# Reading side-chain replacements in a nanobody against SAV_5210

The target is the UPF0303 protein SAV_5210: MTEAAKPPTIPELEAQERRLTLPHFTYDDAWAFGNLLVELARRRCAPVAVDIRRGGQQLFHAALPGSTPDNDAWIDRKRRVVERYGSSSYLVGCRFRAKGTTFEESSRLDPDKYAAHGGAFPITVEGAGVVGTVVVSGLPQVEDHALVVEALEQFMTRPWSSS

The starting nanobody, numbered sequentially along its chain, is: EVQLVESGGGVVQPGRSLRLSCAASGFTGSVYFMHWVRQAPGKGLEWIGWILSNGVTDYNPSLKSLVTISRDDSTNTLYLQMNSLRAEDTAIYYCARTRLAGLRGEFDYWGKGTLVTVSS

Here is the predicted structure of the unmutated complex.
């Protein structure tokens, strides 16, 4: 009998974020990546909404069957954590809990605008830093986070021969 | 069982166009990511592009102006259209599939390839 894997530790999350970087992130990249993420979510029948932004511009957004407008509100709250901290919304939440507190208790940020829950991840371009965000909302937070990571890993399997 | 069979290769003159086919069986094409990849003599693998189940494509930027990937769901076949062929396009051309879960750059199914030789 196989059990689900344990959630990642803080060192594992930090290693993920250092490794999952891109050589560029164009409008065409966002379209391809967004469609890949939707395809992975549909295969799981995941009732999620997804959002991709670069520099404040929404480049991709999709709502799958079973998602609701509340998921869009969660997307915004999770995205703002990535924008503020430069780290995934899951890692930020974990860091507060590791200090013996919670994001809600100690961040001093409005909980209507920020939620340090898994599912938002920085889009980092080599040599430029964090240029955008990818967000999933609609699964338990560990699963929202894992879906984003899987999509980035599969997107990175494409050889970047033109770099 | 999953099978991928490329065809349409051969000897072609520079400047001509060629369409390769990949007949897929043993899975639903609507669910998997399909790729075209090539290997020129003495070189490593070069990714050409992929096509999603909904028809959305992405291409190697260095090849984007020269190639088009398409699919025909009625025959469960993928195509690679190549234009303005040059000698450097001589290679074995493969179609391949990406695994669906936890994959990090591994293709789980490959065809045997079809050789394209561009020569006068």
């Amino acid at each position: 009998m196989t059990e689900a894997a344990k959630p990642p530790t803080i060192p594992e999350l930090e290693a993920q974020e250092r490794r999952l970087t891109l050589p560029h992130f164009t409008y065409d990249d966002a379209w391809a990546f967004g469609n890949l993420l939707v395809e992975l979510a549909r295969r799981r029948c995941a009732p999620v909404a997804v959002d991709i932004r670069r520099g404040g511009q929404q480049l991709f957004h999709a709502a799958l069957p079973g998602s609701t407008p509340d998921n869009d509100a969660w997307i915004d709250r999770k995205r703002r954590v990535v924008e503020r901290y430069g780290s995934s919304s899951y890692l930020v939440g974990c860091r507060f809990r590791a200090k013996g507190t919670t994001f809600e208790e100690s961040s001093r940020l409005d909980p209507d605008k920020y939620a340090a829950h898994g599912g938002a991840f920085p889009i980092t371009v080599e040599g430029a830093g964090v240029v955008g965000t990818v967000v999933v909302s609609g699964l338990p937070q560990v699963e929202d986070h894992a879906l984003v990571v899987e999509a980035l890993e599969q997107f990175m399997t494409r050889p970047w021969s033109s770099s | 069982e999953v099978q991928l069979v490329e065809s349409g290769g051969g000897v072609v003159q520079p400047g001509r166009s060629l369409r390769l086919s990949c007949a897929a069986s043993g899975f639903t094409g609507s669910v998997y990511f399909m790729h075209w990849v090539r290997q020129a003599p003495g070189k490593g693998l070069e990714w050409i592009g992929w096509i999603l189940s909904n028809g959305v494509t992405d291409y190697n930027p260095s090849l984007k102006s020269l190639v088009t990937i398409s699919r025909d769901d009625s025959t469960n076949t993928l195509y690679l259209q190549m234009n303005s062929l040059r000698a450097e396009d001589t290679a074995i051309y493969y179609c391949a599939r990406t695994r669906l879960a936890g994959l990090r750059g591994e293709f789980d199914y490959w065809g045997k390839g079809t050789l394209v030789t561009v020569s006068s």

All structures and outcomes here are computed predictions, with no affinity measurements behind them.

## 1. D58Y

The binder's CDR2 replacement D58Y is expected to enhance affinity greatly, and the variant becomes the reference. Aspartate forms a salt bridge with target R158 and touches A32, but sits close to the target's negatively charged D29. Tyrosine gives up the salt bridge, hydrogen-bonds to D29 and rests against target D29, A32 and F155. The gain probably comes from exchanging charge repulsion for a hydrogen bond and a broader nonpolar contact.

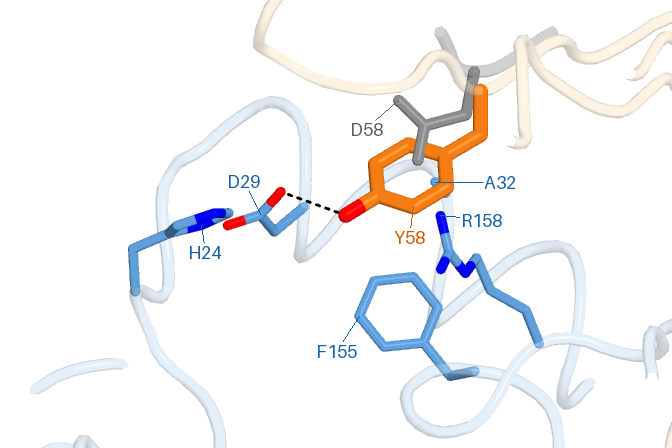
Binder D58Y, with the old side chain in gray, the new one in orange, and target residues including D29, A32, F155 and R158 in blue. In every panel, a dashed line is a polar contact in that particular model; the text goes by what most predictions agree on, which may be fewer bonds.

## 2. Y58D and G102I

Combining Y58D with G102I in CDR3 is computed to be strongly unfavorable. The variant cannot be placed reliably on the target, so its contacts are unknown. Undoing step 1 is a likely cause, although isoleucine also adds bulk where glycine only grazes target E150.

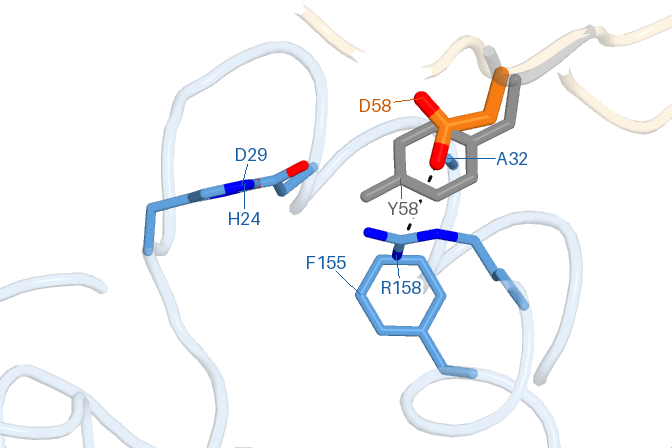
Binder Y58D with target D29, A32, F155 and R158.

## 3. N54M and G105F

With N54M and G105F, the binder comes out far behind in the prediction. In CDR2, N54 hydrogen-bonds to target N35, whereas methionine lies against target E39 and makes a backbone hydrogen bond to it. In CDR3, phenylalanine leans on target P159, where glycine only brushes P159 and W160. Losing the bond to N35 may outweigh these new contacts, but either replacement could be responsible.

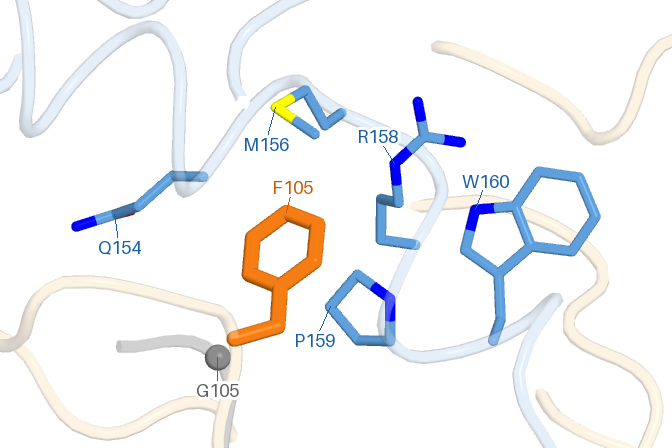
Binder G105F near target R158, P159 and W160.

## 4. Y58R and F107M

A large reduction in affinity is expected from Y58R with F107M. The pair removes two aromatic contacts: Y58 against target D29, A32 and F155, and CDR3's F107 against target P159 and W160. Arginine might seem a natural partner for D29, but no dependable model of the complex emerges to support that pairing.

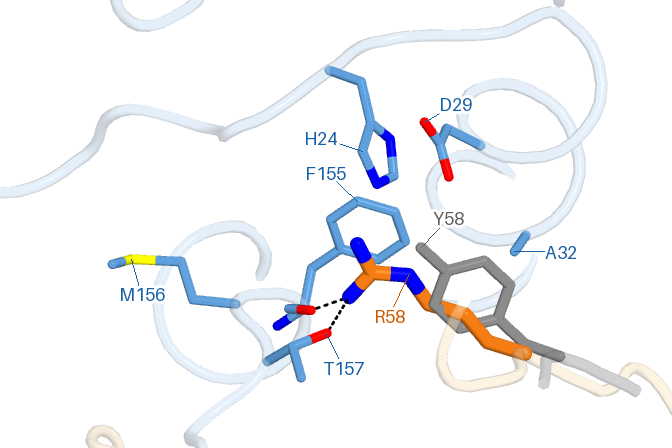
Binder Y58R beside target D29, A32 and F155.

## 5. S53T and Y58L

The CDR2 pair S53T and Y58L is computed to be highly unfavorable. Leucine still touches target A32 and F155 but cannot hydrogen-bond to D29. Threonine keeps a hydrogen bond to target E39, though the backbone bond is lost. Binder V31 and F33 also lose their hold on target R43. Nonpolar contact alone may be insufficient at position 58, but the added methyl group at 53 could also disturb the fit.

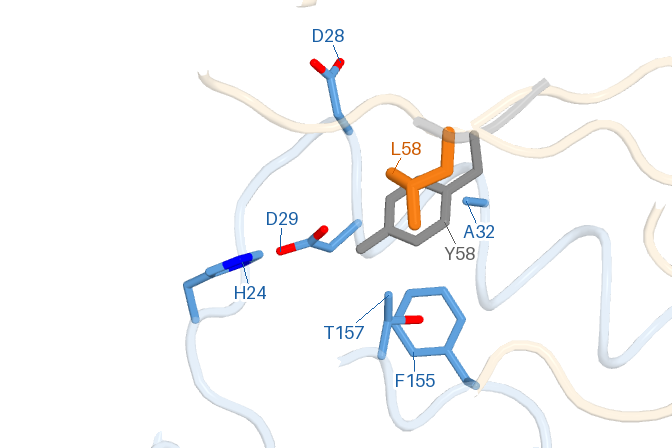
Binder Y58L with target D29, A32 and F155.

## 6. Y58H

On its own, Y58H is expected to reduce affinity sharply. The modelled complex is too uncertain to assign contacts, but this single replacement shows that not every polar aromatic ring will serve. Histidine is shorter and less hydrophobic than tyrosine, so it may be unable to reach target D29 while covering A32 and F155.

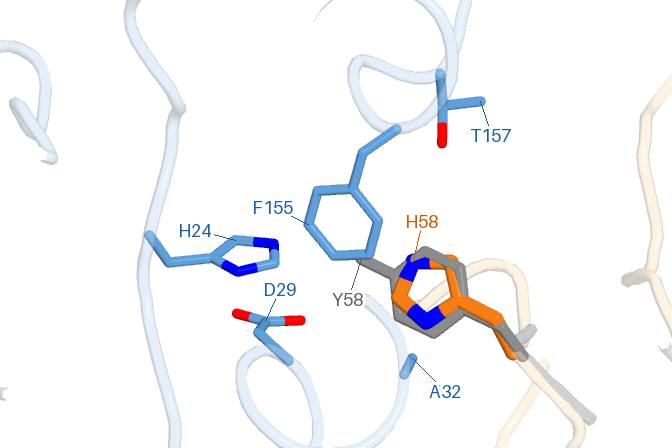
Binder Y58H among target H24, D29, A32 and F155.

## 7. W50G and T98M

W50G with T98M falls far behind in the prediction. In the reference, CDR2's W50 rests on target A32, and CDR3's T98 lightly touches target P159. The variant has no trustworthy placement. Removing the tryptophan ring plausibly leaves a cavity and loosens CDR2, though a cost from methionine cannot be excluded.

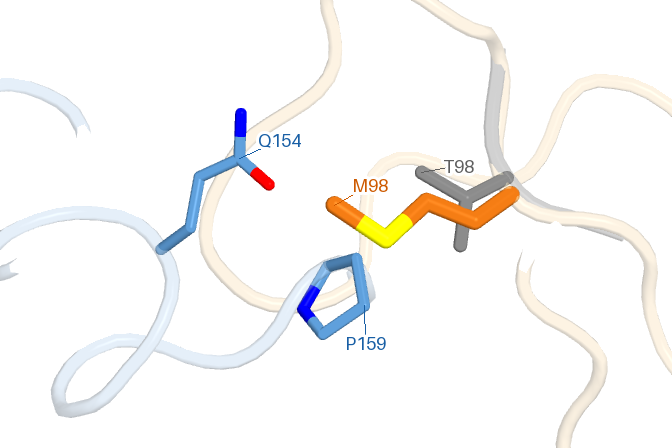
Binder T98M near target Q154 and P159, with the variant laid onto the earlier design's pose.

## 8. A101R

The CDR3 replacement A101R leaves predicted affinity essentially unchanged and is not kept. Alanine has no persistent target contact, while arginine reaches target M1. Chain ends are often mobile, which may explain why touching one adds so little.

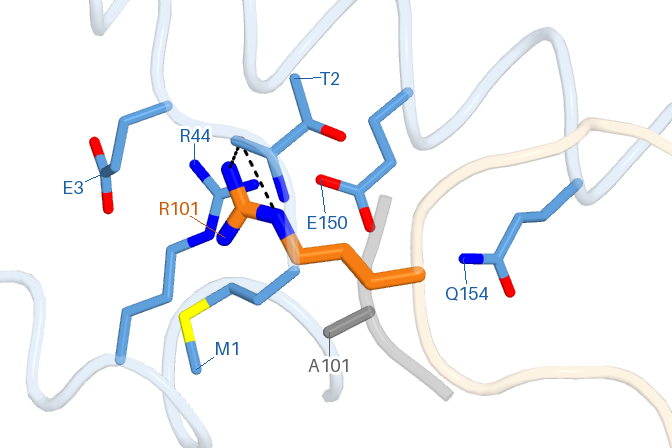
Binder A101R with target M1, T2 and E3, the old binder laid onto the new pose.

## 9. G29F and L103R

Together, G29F and L103R are computed to be favorable, and both join Y58 in the reference. Binder position 29, in CDR1, makes no lasting target contact with either residue. In CDR3, position 103 trades a faint contact with target Q154 for one with E153. Elsewhere, binder N54 gains a hydrogen bond and close contact with target E39, while binder S53 loses its backbone bond to that residue. The contacts do not clearly explain the gain or assign it to either replacement.

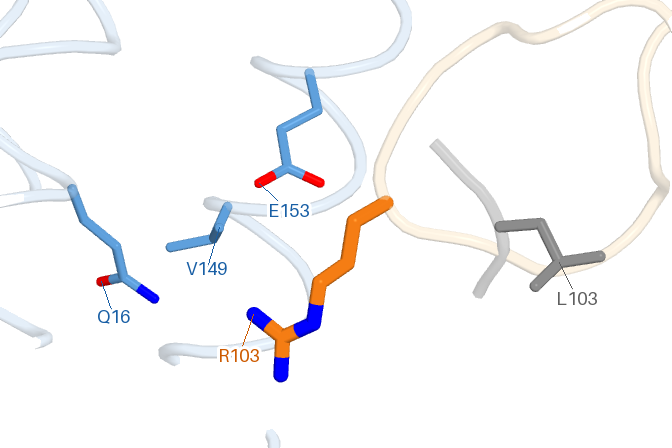
Binder L103R with target Q16, V149 and E153, the old binder laid onto the new pose.

## 10. Y58D

Applied alone to the new reference, Y58D is expected to reduce affinity greatly. Aspartate retains contact with target A32 but loses F155 and the hydrogen bond to D29. Binder W50 also comes away from A32, suggesting that tyrosine helps seat the neighboring ring.

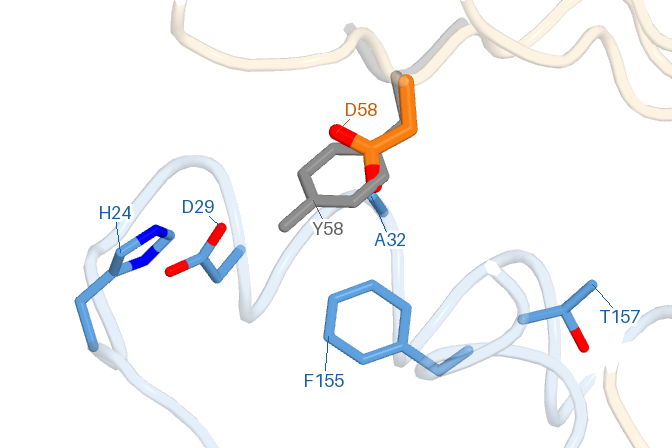
Binder Y58D beside target D29, A32 and F155.

## 11. L52I and N54R

The prediction puts L52I with N54R far behind the reference. In CDR2, L52 fits against target N35 and L36, and N54 hydrogen-bonds to target N35 and E39. Isoleucine branches closer to the backbone and arginine is much longer than asparagine, so either could spoil the fit against this helix. The variant's own contacts cannot be established.

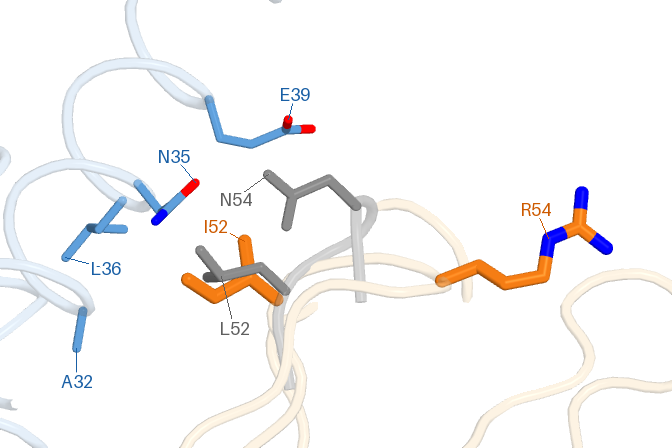
Binder L52I and N54R with target A32, N35, L36 and E39.

## 12. S53L and G102I

S53L with G102I is computed to be very unfavorable. Leucine touches target E39 but cannot supply serine's hydrogen bond, and binder N54 no longer nestles against E39. Isoleucine at 102 loses glycine's slight contact with target E150. Putting a hydrocarbon against a carboxylate in place of a hydroxyl is a plausible cost, though G102I may contribute.

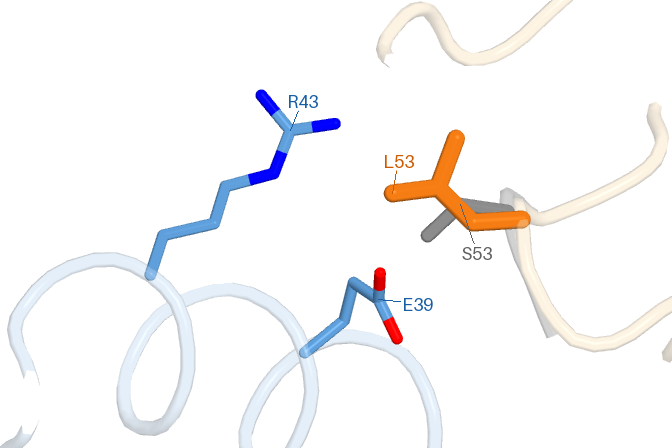
Binder S53L near target E39 and R43.

## 13. Y58D and R103L

Pairing Y58D with R103L is expected to reduce affinity. Aspartate recovers the salt bridge to target R158, but again sits near the like charge of D29 and lacks the F155 contact. Leucine only skims target Q154. The setback is milder than in step 10, hinting that arginine at 103 is dispensable.

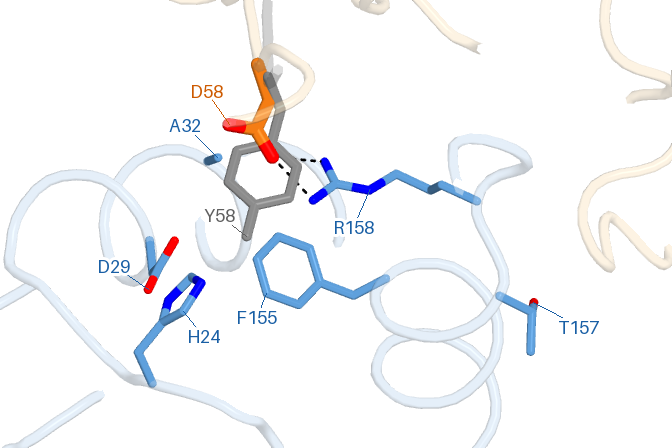
Binder Y58D among target D29, A32, F155 and R158.

## 14. N54Y and Y58F

The variant carrying N54Y and Y58F comes out far behind in the prediction. Phenylalanine lacks the hydroxyl that bonds to target D29, and a bulky ring at 54 replaces the amide that bonds to target N35 and E39. Both losses could matter, but with two replacements and no reliable structure, the hydroxyl's own value remains unresolved.

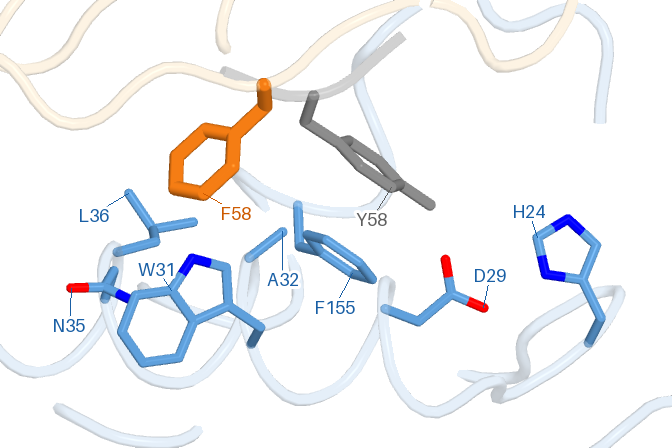
Binder Y58F with target D29, A32, N35 and F155.

## 15. A101R

In this background, A101R is computed to be about neutral, so the reference stands. Alanine has a marginal contact with target E150, while arginine lies near the target's positively charged R44. It finds no acidic partner, and any repulsion appears to cost little.

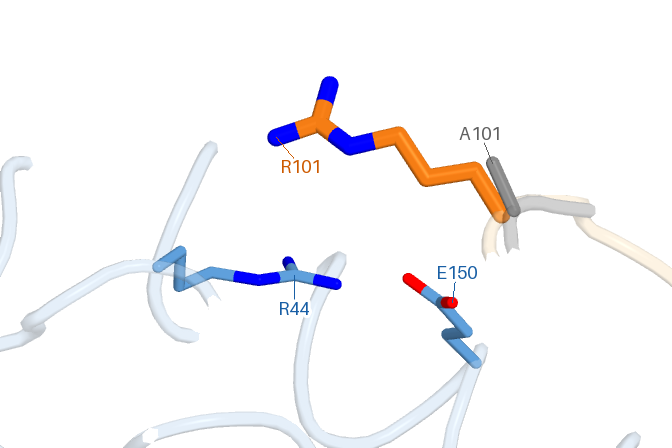
Binder A101R near target R44 and E150.

## 16. A101Y and R103L

A101Y with R103L is expected to enhance affinity, and both replacements are carried forward. Tyrosine makes no consistent target contact, and leucine lightly touches target E150, E153 and Q154, where arginine grazes only E153. These contacts do not account well for the gain. An effect on CDR3 shape is possible, but neither replacement can take the credit alone.

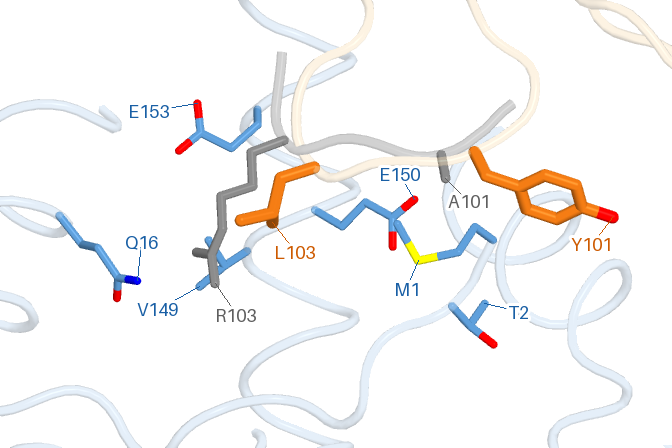
Binder A101Y and R103L with target M1, V149, E150 and E153.

## The resulting design and what the target favors

The best design overall carries G29F, D58Y and A101Y, and comes out far ahead of the start in the prediction. Its interface is modelled with moderate confidence.

Its sequence is: EVQLVESGGGVVQPGRSLRLSCAASGFTFSVYFMHWVRQAPGKGLEWIGWILSNGVTYYNPSLKSLVTISRDDSTNTLYLQMNSLRAEDTAIYYCARTRLYGLRGEFDYWGKGTLVTVSS

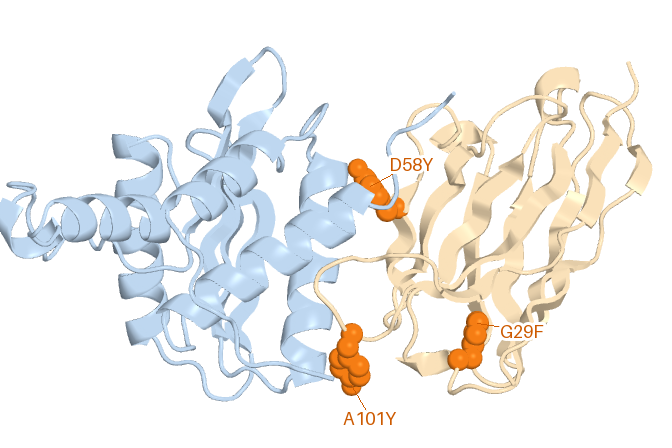
The whole final complex, with the target in pale blue, the binder in pale orange and side chains that differ from the start as orange spheres.

The predictions most clearly favor tyrosine at binder position 58, where it hydrogen-bonds to target D29 and covers A32 and F155. Aspartate and histidine each do much worse. Leucine, arginine and phenylalanine also trail, though each is tested only alongside another replacement.

Along the target helix from A32 to R43, the favored designs keep aromatic or aliphatic side chains at binder F33, W50, L52 and V56, with compact polar ones at S53 and N54 bonding to target E39 and N35 respectively. Binder K64 adds a salt bridge to target D28. Backbone hydrogen bonds link binder V31 and L100 to target R43, and binder G102 to target Q154.

Paired replacements suggest avoiding removal of the binder's W50 ring and extra bulk at positions 53, 54 and 102. Binder positions 29, 101 and 103 appear more tolerant, and the predictions favor phenylalanine, tyrosine and leucine there in combination, despite little direct contact with the target.